Student: Which surface of the target does this binder cover? The target is necrosis-inducing secreted protein 1 from Colletotrichum higginsianum, and the design is an 88-residue minibinder.

Target sequence: RIYGIAFPETVKAGDEVEAVITTENYIQAVQDIAIAFGIATEASAYPETLGNALGSFYLGPEESNTLENITETVTIPAGLAPGQYVVAAGLYSLYGASSSPTLSHYNVTVTVGNVTSETYVGSQR

Starting binder: NEEEERERRLMRDYRIMLIRIIRLGRRIARREGSYEEHLEEIYKTAEIIDKYQAEAKSPYVKKLFTDLFNLLQPLFEEVEAELEAEAQ

Computed backbone of the complex, before any changes:
Amino acid sequence: RIYGIAFPETVKAGDEVEAVITTENYIQAVQDIAIAFGIATEASAYPETLGNALGSFYLGPEESNTLENITETVTIPAGLAPGQYVVAAGLYSLYGASSSPTLSHYNVTVTVGNVTSETYVGSQR
Amino acid sequence: NEEEERERRLMRDYRIMLIRIIRLGRRIARREGSYEEHLEEIYKTAEIIDKYQAEAKSPYVKKLFTDLFNLLQPLFEEVEAELEAEAQ
């Protein structure tokens, strides 16, 4: 199942970056349906919202129950001022034989700066 | 009523499955039985919990069965890691 996200520690406004969606082997079967990313200042990063949209991705049955991490490309908005931001994800999944609808939320703090780093930071489990 | 009776039955089933997981964890910790046998018991236990969760109507009772999956998961990870190590 998906348990988190990871982003470059530093991102440059306007850059295309690869969001990493972290996965683990889980005892209950899961169908991951869709994930949406957003970005917000730390002051506006509310638990039930994603901030400004970065992109939304259908995961489908081919990307469900995978043991390998999933990557999706997002573009950092070009007009972001330098500073610290929260990148958040909302995940929609169906759990178990009853296909129980489940919403999960992940976030990671990134720095908007002069370059997109090769080093990644991950969300808390 | 019929809904209340179902919920009472599922609460009893939850307690039975909790005890089963605790006992399985003790056998694994004491190295009693094979990891193949433990993995088989883990899968059977998960199948039963999944069925009970599907029967639950209230979010509270569904969450109790979710808690059982979260309790079972570390046992599953431990047993898988040991089986993988034995195969190398």
């Amino acid at each position: 199942r998906i348990y988190g996200i990871a982003f470059p520690e530093t991102v440059k406004a306007g850059d295309e970056v690869e969001a990493v969606i972290t996965t683990e082997n889980y005892i209950q079967a899961v169908q991951d349906i869709a994930i949406a990313f957003g970005i917000a200042t730390e002051a506006s990063a509310y638990p039930e919202t994603l901030g400004n949209a970065l992109g939304s991705f259908y995961l489908g049955p081919e990307e469900s129950n995978t043991l390998e991490n999933i990557t999706e490309t997002v573009t950092i908005p070009a007009g972001l001022a330098p500073g610290q931001y929260v990148v958040a994800a909302g995940l929609y999944s169906l759990y178990g034989a009853s296909s129980s609808p489940t919403l999960s939320h992940y976030n990671v703090t990134v720095t908007v700066g002069n370059v997109t780093s090769e080093t990644y930071v991950g969300s808390q489990r | 009523n019929e809904e209340e009776e179902r919920e009472r039955r599922l609460m009893r089933d939850y307690r039975i499955m909790l005890i089963r997981i605790i006992r399985l964890g003790r056998r694994i910790a004491r190295r009693e039985g094979s990891y193949e046998e433990h993995l088989e018991e883990i899968y059977k236990t998960a199948e039963i919990i999944d069925k009970y969760q599907a029967e639950a109507k209230s979010p509270y009772v569904k969450k109790l069965f979710t808690d059982l999956f979260n309790l079972l998961q570390p046992l599953f990870e431990e047993v898988e890691a040991e089986l993988e190590a034995e195969a190398q």

Tutor: Mostly two loop segments, target Asn25 to Gln28 and target Gly96 to Ser98. The binder's Ile42, Tyr43 and Ala46 on helix 2 and Phe76 on helix 3 gather around target Ile27, with polar contacts on either side. Every structure and binding outcome here is a computed prediction, not a measurement. I label target residues as such; all others are the binder's. Each round is compared with the reference, the best design so far.

Student: Would p.Val61Met make a stronger or a weaker candidate for binding?

Tutor: Neither; it is predicted to be equivalent. Position 61 on helix 3 makes no lasting contact with the target as valine or as the longer methionine. The starting design remains the reference.

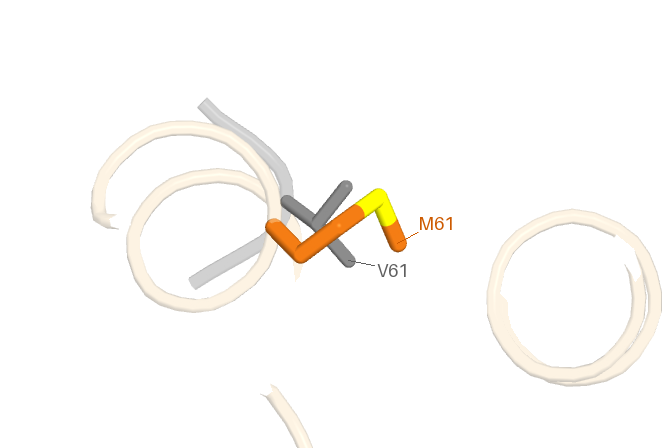
Close-up of p.Val61Met, with the old side chain gray and the new one orange; target residues, blue in these views, are too distant to appear. The close-ups each come from a single predicted structure, whose polar contacts are dashed; the text follows the consensus of the predictions, so the two can differ.

Student: Would p.Asn1Ser/p.Tyr52Leu/p.Gln53Glu/p.Thr66Asn leave it binding any differently?

Tutor: Yes, more weakly, the prediction says. In the reference, Gln53 on helix 2 hydrogen-bonds to target Gln28, while Asn1 at the terminus, Tyr52 on helix 2 and Thr66 on helix 3 have no regular partner there. The variant cannot be placed reliably on the target, so its contacts cannot tell us which change is responsible. None is kept.

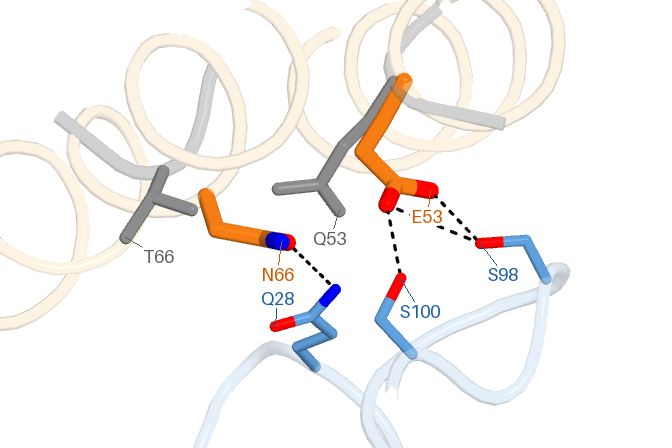
Close-up of p.Gln53Glu/p.Thr66Asn with target Gln28, Ser98 and Ser100.

Student: Is p.Gln53Glu/p.Thr66Asn/p.Asn70Glu/p.Phe76Tyr an improvement or a regression?

Tutor: A predicted improvement, and it becomes the reference. Position 53 trades its hydrogen bond to target Gln28 for bonds to target Ser98 and Ser100, while Asn66 takes up target Gln28. On helix 3, Asn70 only hydrogen-bonds to target Tyr26; Glu70 also rests against that residue, adds a backbone hydrogen bond with it, and forms a salt bridge to target Arg1. Tyr76 keeps the phenylalanine's packing with target Ile27, though not with target Asn25 and Tyr26. Elsewhere, Phe69 gains target Tyr26, and Asp50 lets go of target Gly96 and Ala97.

A longer, acidic side chain reaching an arginine is a plausible source of the gain, but the four changes come together. Two also appear in the previous round, so their company evidently matters.

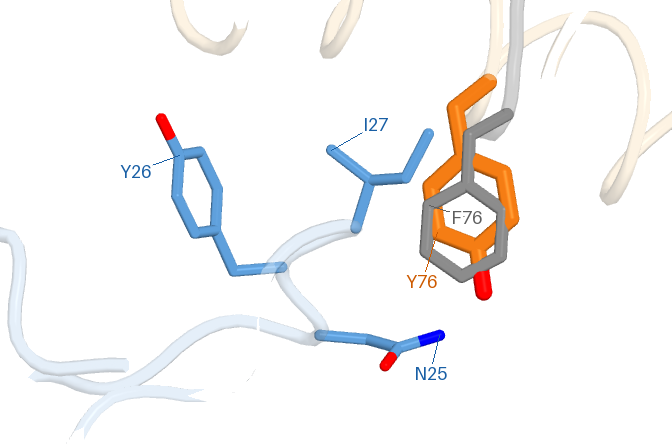
Close-up of p.Phe76Tyr with target Asn25, Tyr26 and Ile27.

Student: Would p.Ile42Val/p.Ala46Tyr/p.Phe69Ser be a stronger or a weaker candidate?

Tutor: Far weaker, by the prediction, so the reference stands. Ile42 only grazes target Ile27, Ala46 sits against it, and Phe69 on helix 3 lies across target Tyr26, Ile27 and Gln28. The variant has no dependable bound arrangement. Tyrosine may crowd a space that suits alanine, and serine would remove a broad nonpolar surface; either could be enough.

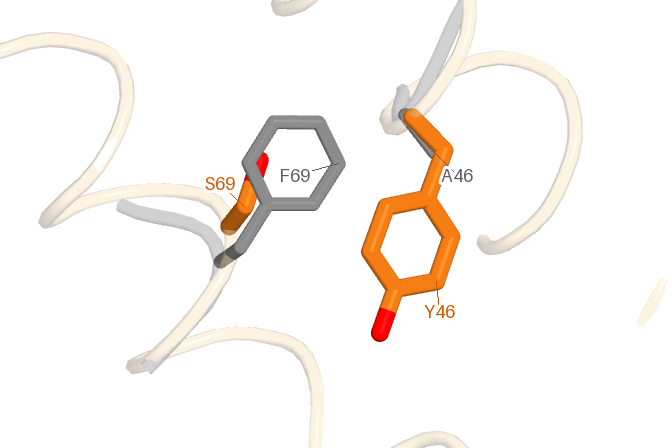
Close-up of p.Ala46Tyr/p.Phe69Ser.

Student: Would p.Lys62His alter binding?

Tutor: Yes, it is expected to weaken it, and the change is dropped. Lys62 on helix 3 hydrogen-bonds to target Ser98, whereas histidine bonds to target Ser100. Glu53 loses its bonds to both serines, and Glu70 its backbone bond with target Tyr26. Tyr43 regains target Ile27, and Asp50 target Gly96 and Ala97, apparently without making up the difference. The rigid ring may disturb the polar network around the serines.

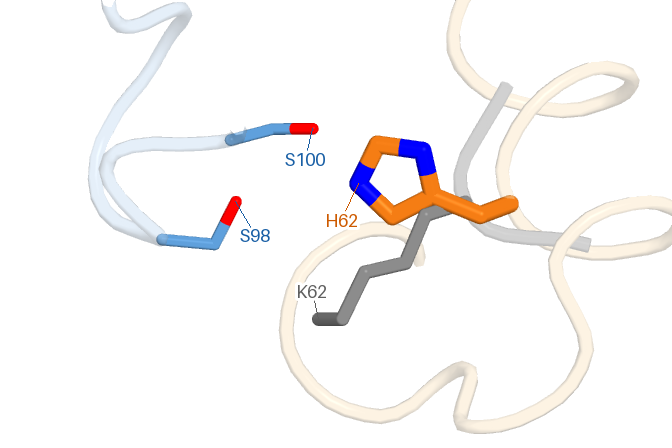
Close-up of p.Lys62His with target Ser98 and Ser100.

Student: Is p.Lys62Gln an improvement or a regression?

Tutor: An improvement in modelled binding, and it is carried forward. Gln62 rests against target Ser98 instead of hydrogen-bonding to it. Glu53 settles against target Gly96 and Ser98, giving up its bond to target Ser100. A flexible, neutral amide may let this loop fit more closely than either charged lysine or a histidine ring does.

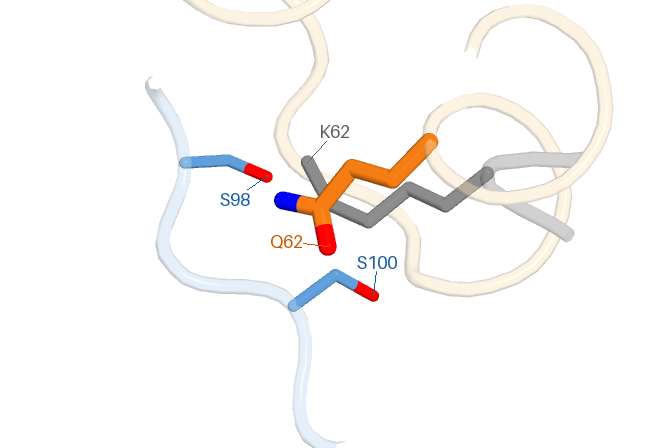
Close-up of p.Lys62Gln with target Ser98 and Ser100.

Student: Would p.Ala46Arg/p.Glu53Asn/p.Tyr76Ile be stronger or weaker?

Tutor: Much weaker, the prediction suggests, and it is set aside. In the reference, Ala46 and Tyr76 touch target Ile27, and Tyr76 hydrogen-bonds to target Asn25. Glu53 bonds to target Ser98 and to the backbone there and at target Ala97. No trustworthy complex emerges for the variant. Arginine may be too bulky and charged beside target Ile27, and isoleucine lacks tyrosine's reach and hydroxyl, but none of the three changes is isolated.

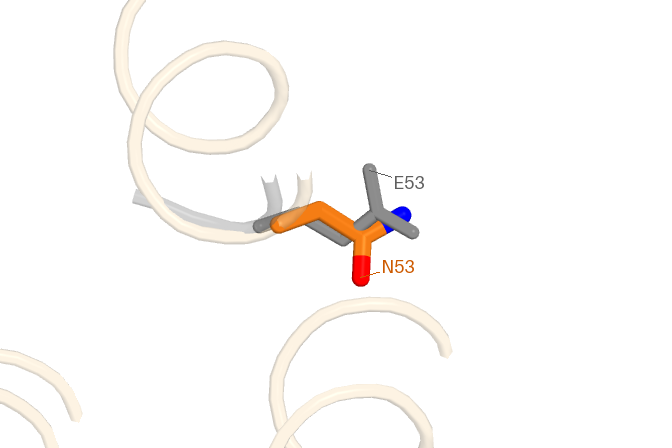
Close-up of p.Glu53Asn.

Student: Would p.Glu53Ser/p.Glu77His bind any differently?

Tutor: No, essentially no differently in the prediction, so the reference stays. Ser53 keeps a hydrogen bond to target Ser98 but loses glutamate's other contacts with that loop. On helix 3, His77 removes a negative charge close to target Glu24 and finds no partner itself. Ile42 and Tyr43 gain packing with target Ile27 as Leu72 loses it, Asp50 bonds to target Gln28, and Glu70 loses its backbone bond with target Tyr26. Gains and losses may cancel, or both changes may matter little.

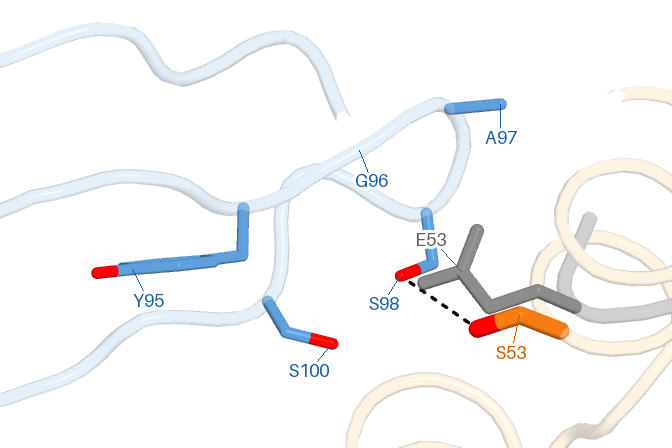
Close-up of p.Glu53Ser with target Tyr95, Gly96, Ala97, Ser98 and Ser100.

Student: Is p.Asn66Phe/p.Glu70Leu/p.Gln73Leu an improvement or a regression?

Tutor: A large predicted regression, and it is not kept. In the reference, Asn66 bonds to target Gln28, Glu70 holds target Arg1 and Tyr26, and Gln73, also on helix 3, bonds to the backbone of target Asn25 and Ile27. Nonpolar side chains cannot supply those hydrogen bonds or the salt bridge, and could bury polar target groups without partners. That is an inference, since the variant's position on the target is uncertain.

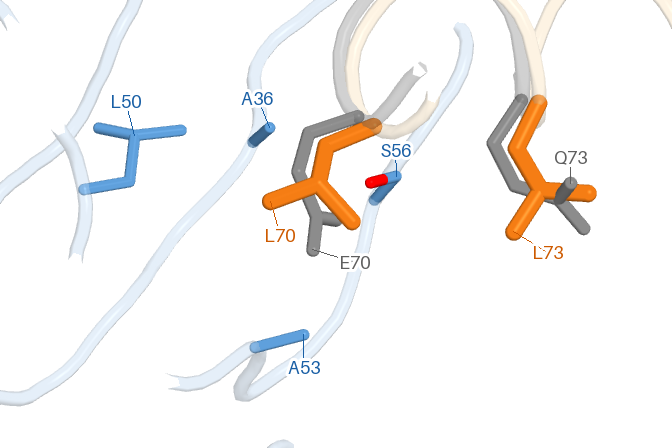
Close-up of p.Glu70Leu/p.Gln73Leu, with the old binder overlaid on the new placement, near target Ala36, Leu50, Ala53 and Ser56.

Student: Would p.Glu53Ser/p.Phe69Ser/p.Tyr76Asn be a stronger or a weaker candidate?

Tutor: Far weaker, as computed, leaving the reference in place. No convincing fit is found. Ser53 replaces the glutamate lying along target Gly96 to Ser98, but it is tolerated alongside His77. Suspicion therefore falls on losing Phe69 and Tyr76, whose rings both cover target Ile27. Small polar residues would probably leave that hydrophobic side chain poorly enclosed.

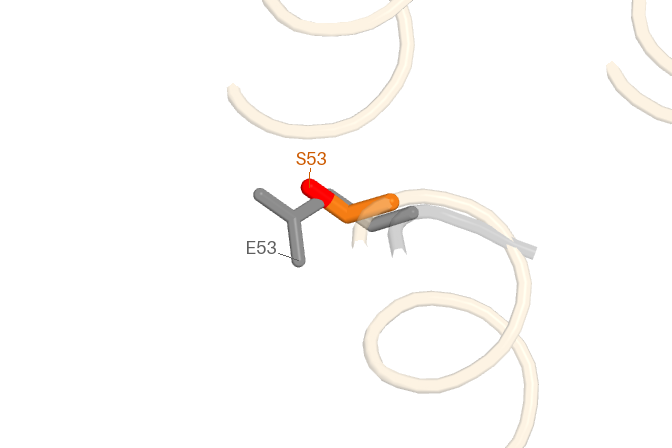
Close-up of p.Glu53Ser.

Student: Would p.Phe69Val/p.Tyr76Val bind any differently?

Tutor: Yes, more weakly in the model, so both rings stay. Val69 still touches target Tyr26, Ile27 and Gln28, and Val76 touches target Ile27 but cannot bond to target Asn25. Tyr43 replaces Ala46 against target Ile27, Asp50 and Glu53 gain bonds to target Gln28, and Glu53 loses the backbone of target Ala97. Valines seem able to preserve the arrangement, but touching the same residues with less surface may be worth less.

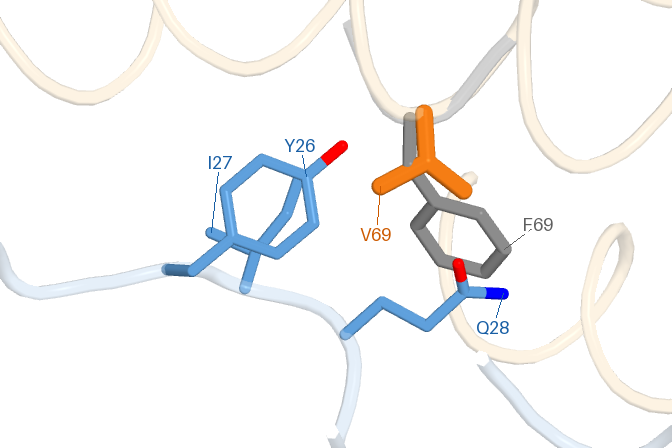
Close-up of p.Phe69Val with target Tyr26, Ile27 and Gln28.

Student: Is p.Asp13Leu/p.Lys63Arg an improvement or a regression?

Tutor: A computed improvement, giving a new reference. Neither position 13 on helix 1 nor position 63 on helix 3 consistently touches the target, before or after, and Glu53 merely loses its packing with target Gly96. The contacts do not explain the gain. Leucine favors helices more than aspartate does, so an effect on the binder's own fold is conceivable.

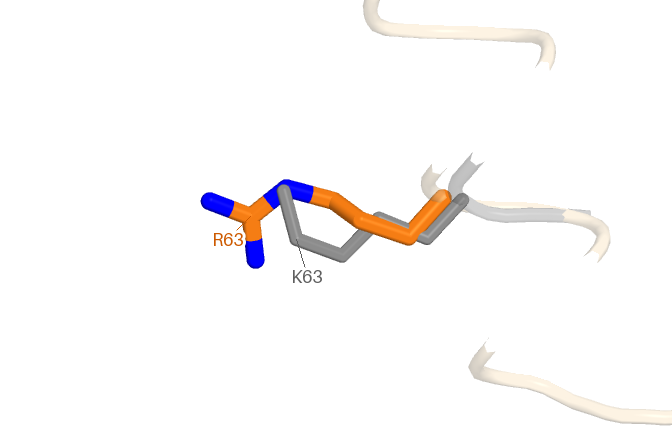
Close-up of p.Lys63Arg.

Student: Would p.Arg31Gly/p.Ile49Met/p.Glu55Gln be stronger or weaker?

Tutor: Stronger, it is predicted, and all three join the reference. Position 31 lies in a loop and the others on helix 2, with no persistent target contact in either version. Glu53 recovers target Gly96, while Phe69 loses target Tyr26. Glycine might ease the turn between helices, but the interface offers no clear explanation.

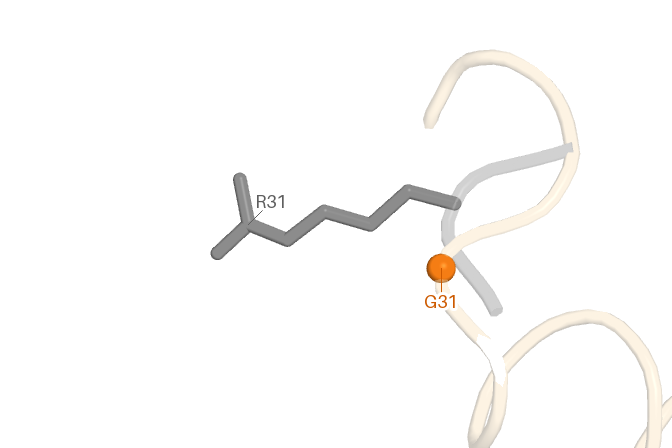
Close-up of p.Arg31Gly.

Student: Would p.Arg9Ile/p.Asn66Asp leave it binding any differently?

Tutor: Yes, more weakly by prediction, so neither is retained. Position 9 on helix 1 stays out of the interface. Asp66 keeps asparagine's bond to target Gln28 and adds one to target Ser100. Glu53 also bonds to that serine, but loses target Gly96 and the backbone of target Ala97. Two nearby carboxylates may repel each other, though an indirect effect of Ile9 cannot be excluded.

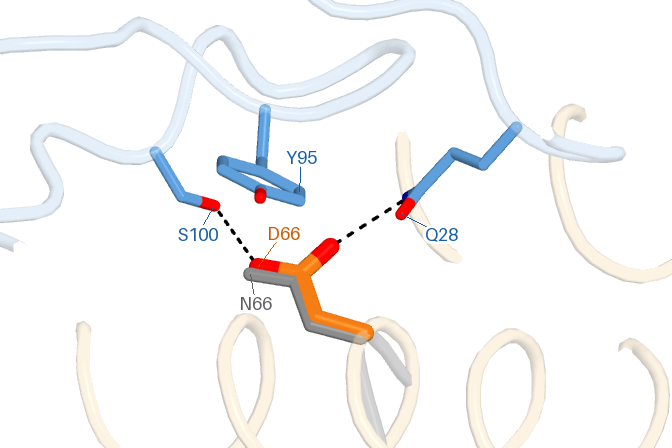
Close-up of p.Asn66Asp with target Gln28, Tyr95 and Ser100.

Student: Is p.Glu53Gln an improvement or a regression?

Tutor: Neither; it is predicted to perform on par, and Glu53 stays. Glutamine keeps the hydrogen bonds to target Gln28 and Ser98 and the packing with the latter, but loses target Gly96 and Ala97. Asn66 gains contact with target Tyr95. The negative charge at position 53 seems dispensable here.

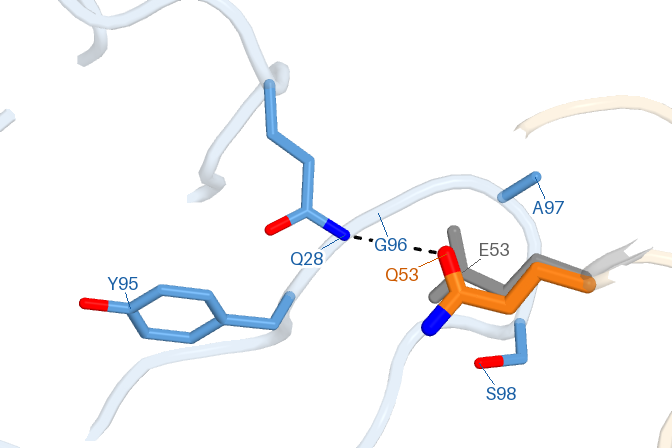
Close-up of p.Glu53Gln with target Gln28, Tyr95, Gly96, Ala97 and Ser98.

Student: Which design is best overall?

Tutor: The one from the p.Arg31Gly/p.Ile49Met/p.Glu55Gln round. Its predicted binding is far better than the starting design's, although confidence in the interface is only moderate. It also carries p.Asp13Leu/p.Gln53Glu/p.Lys62Gln/p.Lys63Arg/p.Thr66Asn/p.Asn70Glu/p.Phe76Tyr.

Its sequence: NEEEERERRLMRLYRIMLIRIIRLGRRIARGEGSYEEHLEEIYKTAEIMDKYEAQAKSPYVQRLFNDLFELLQPLYEEVEAELEAEAQ

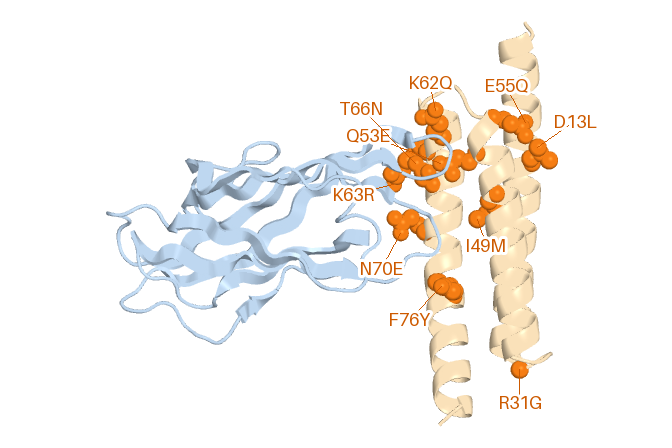
The whole final complex, with the target pale blue, the binder pale orange, and side chains that differ from the start as orange spheres.

Student: So what does this target want from a binder?

Tutor: The predictions favor a nonpolar cradle for target Ile27, made of Ile42, Tyr43, a small Ala46 and aromatic rings at 69 and 76. Around it they favor polar partners: Glu70 for target Arg1 and Tyr26, Gln73 for the loop's backbone, neutral Asn66 for target Gln28, and Tyr76 and Glu80 for target Asn25. Near target Ser98, they favor glutamine at 62 over lysine or histidine, and a hydrogen-bonding residue at 53, where glutamate and glutamine do about equally well.

They disfavor combinations that enlarge position 46, shrink the aromatic rings, make 66, 70 and 73 hydrophobic, or put an acid at 66, though these warnings all come from grouped changes. Positions away from the interface can also improve predicted binding, and an added hydrogen bond is no guarantee of a better design.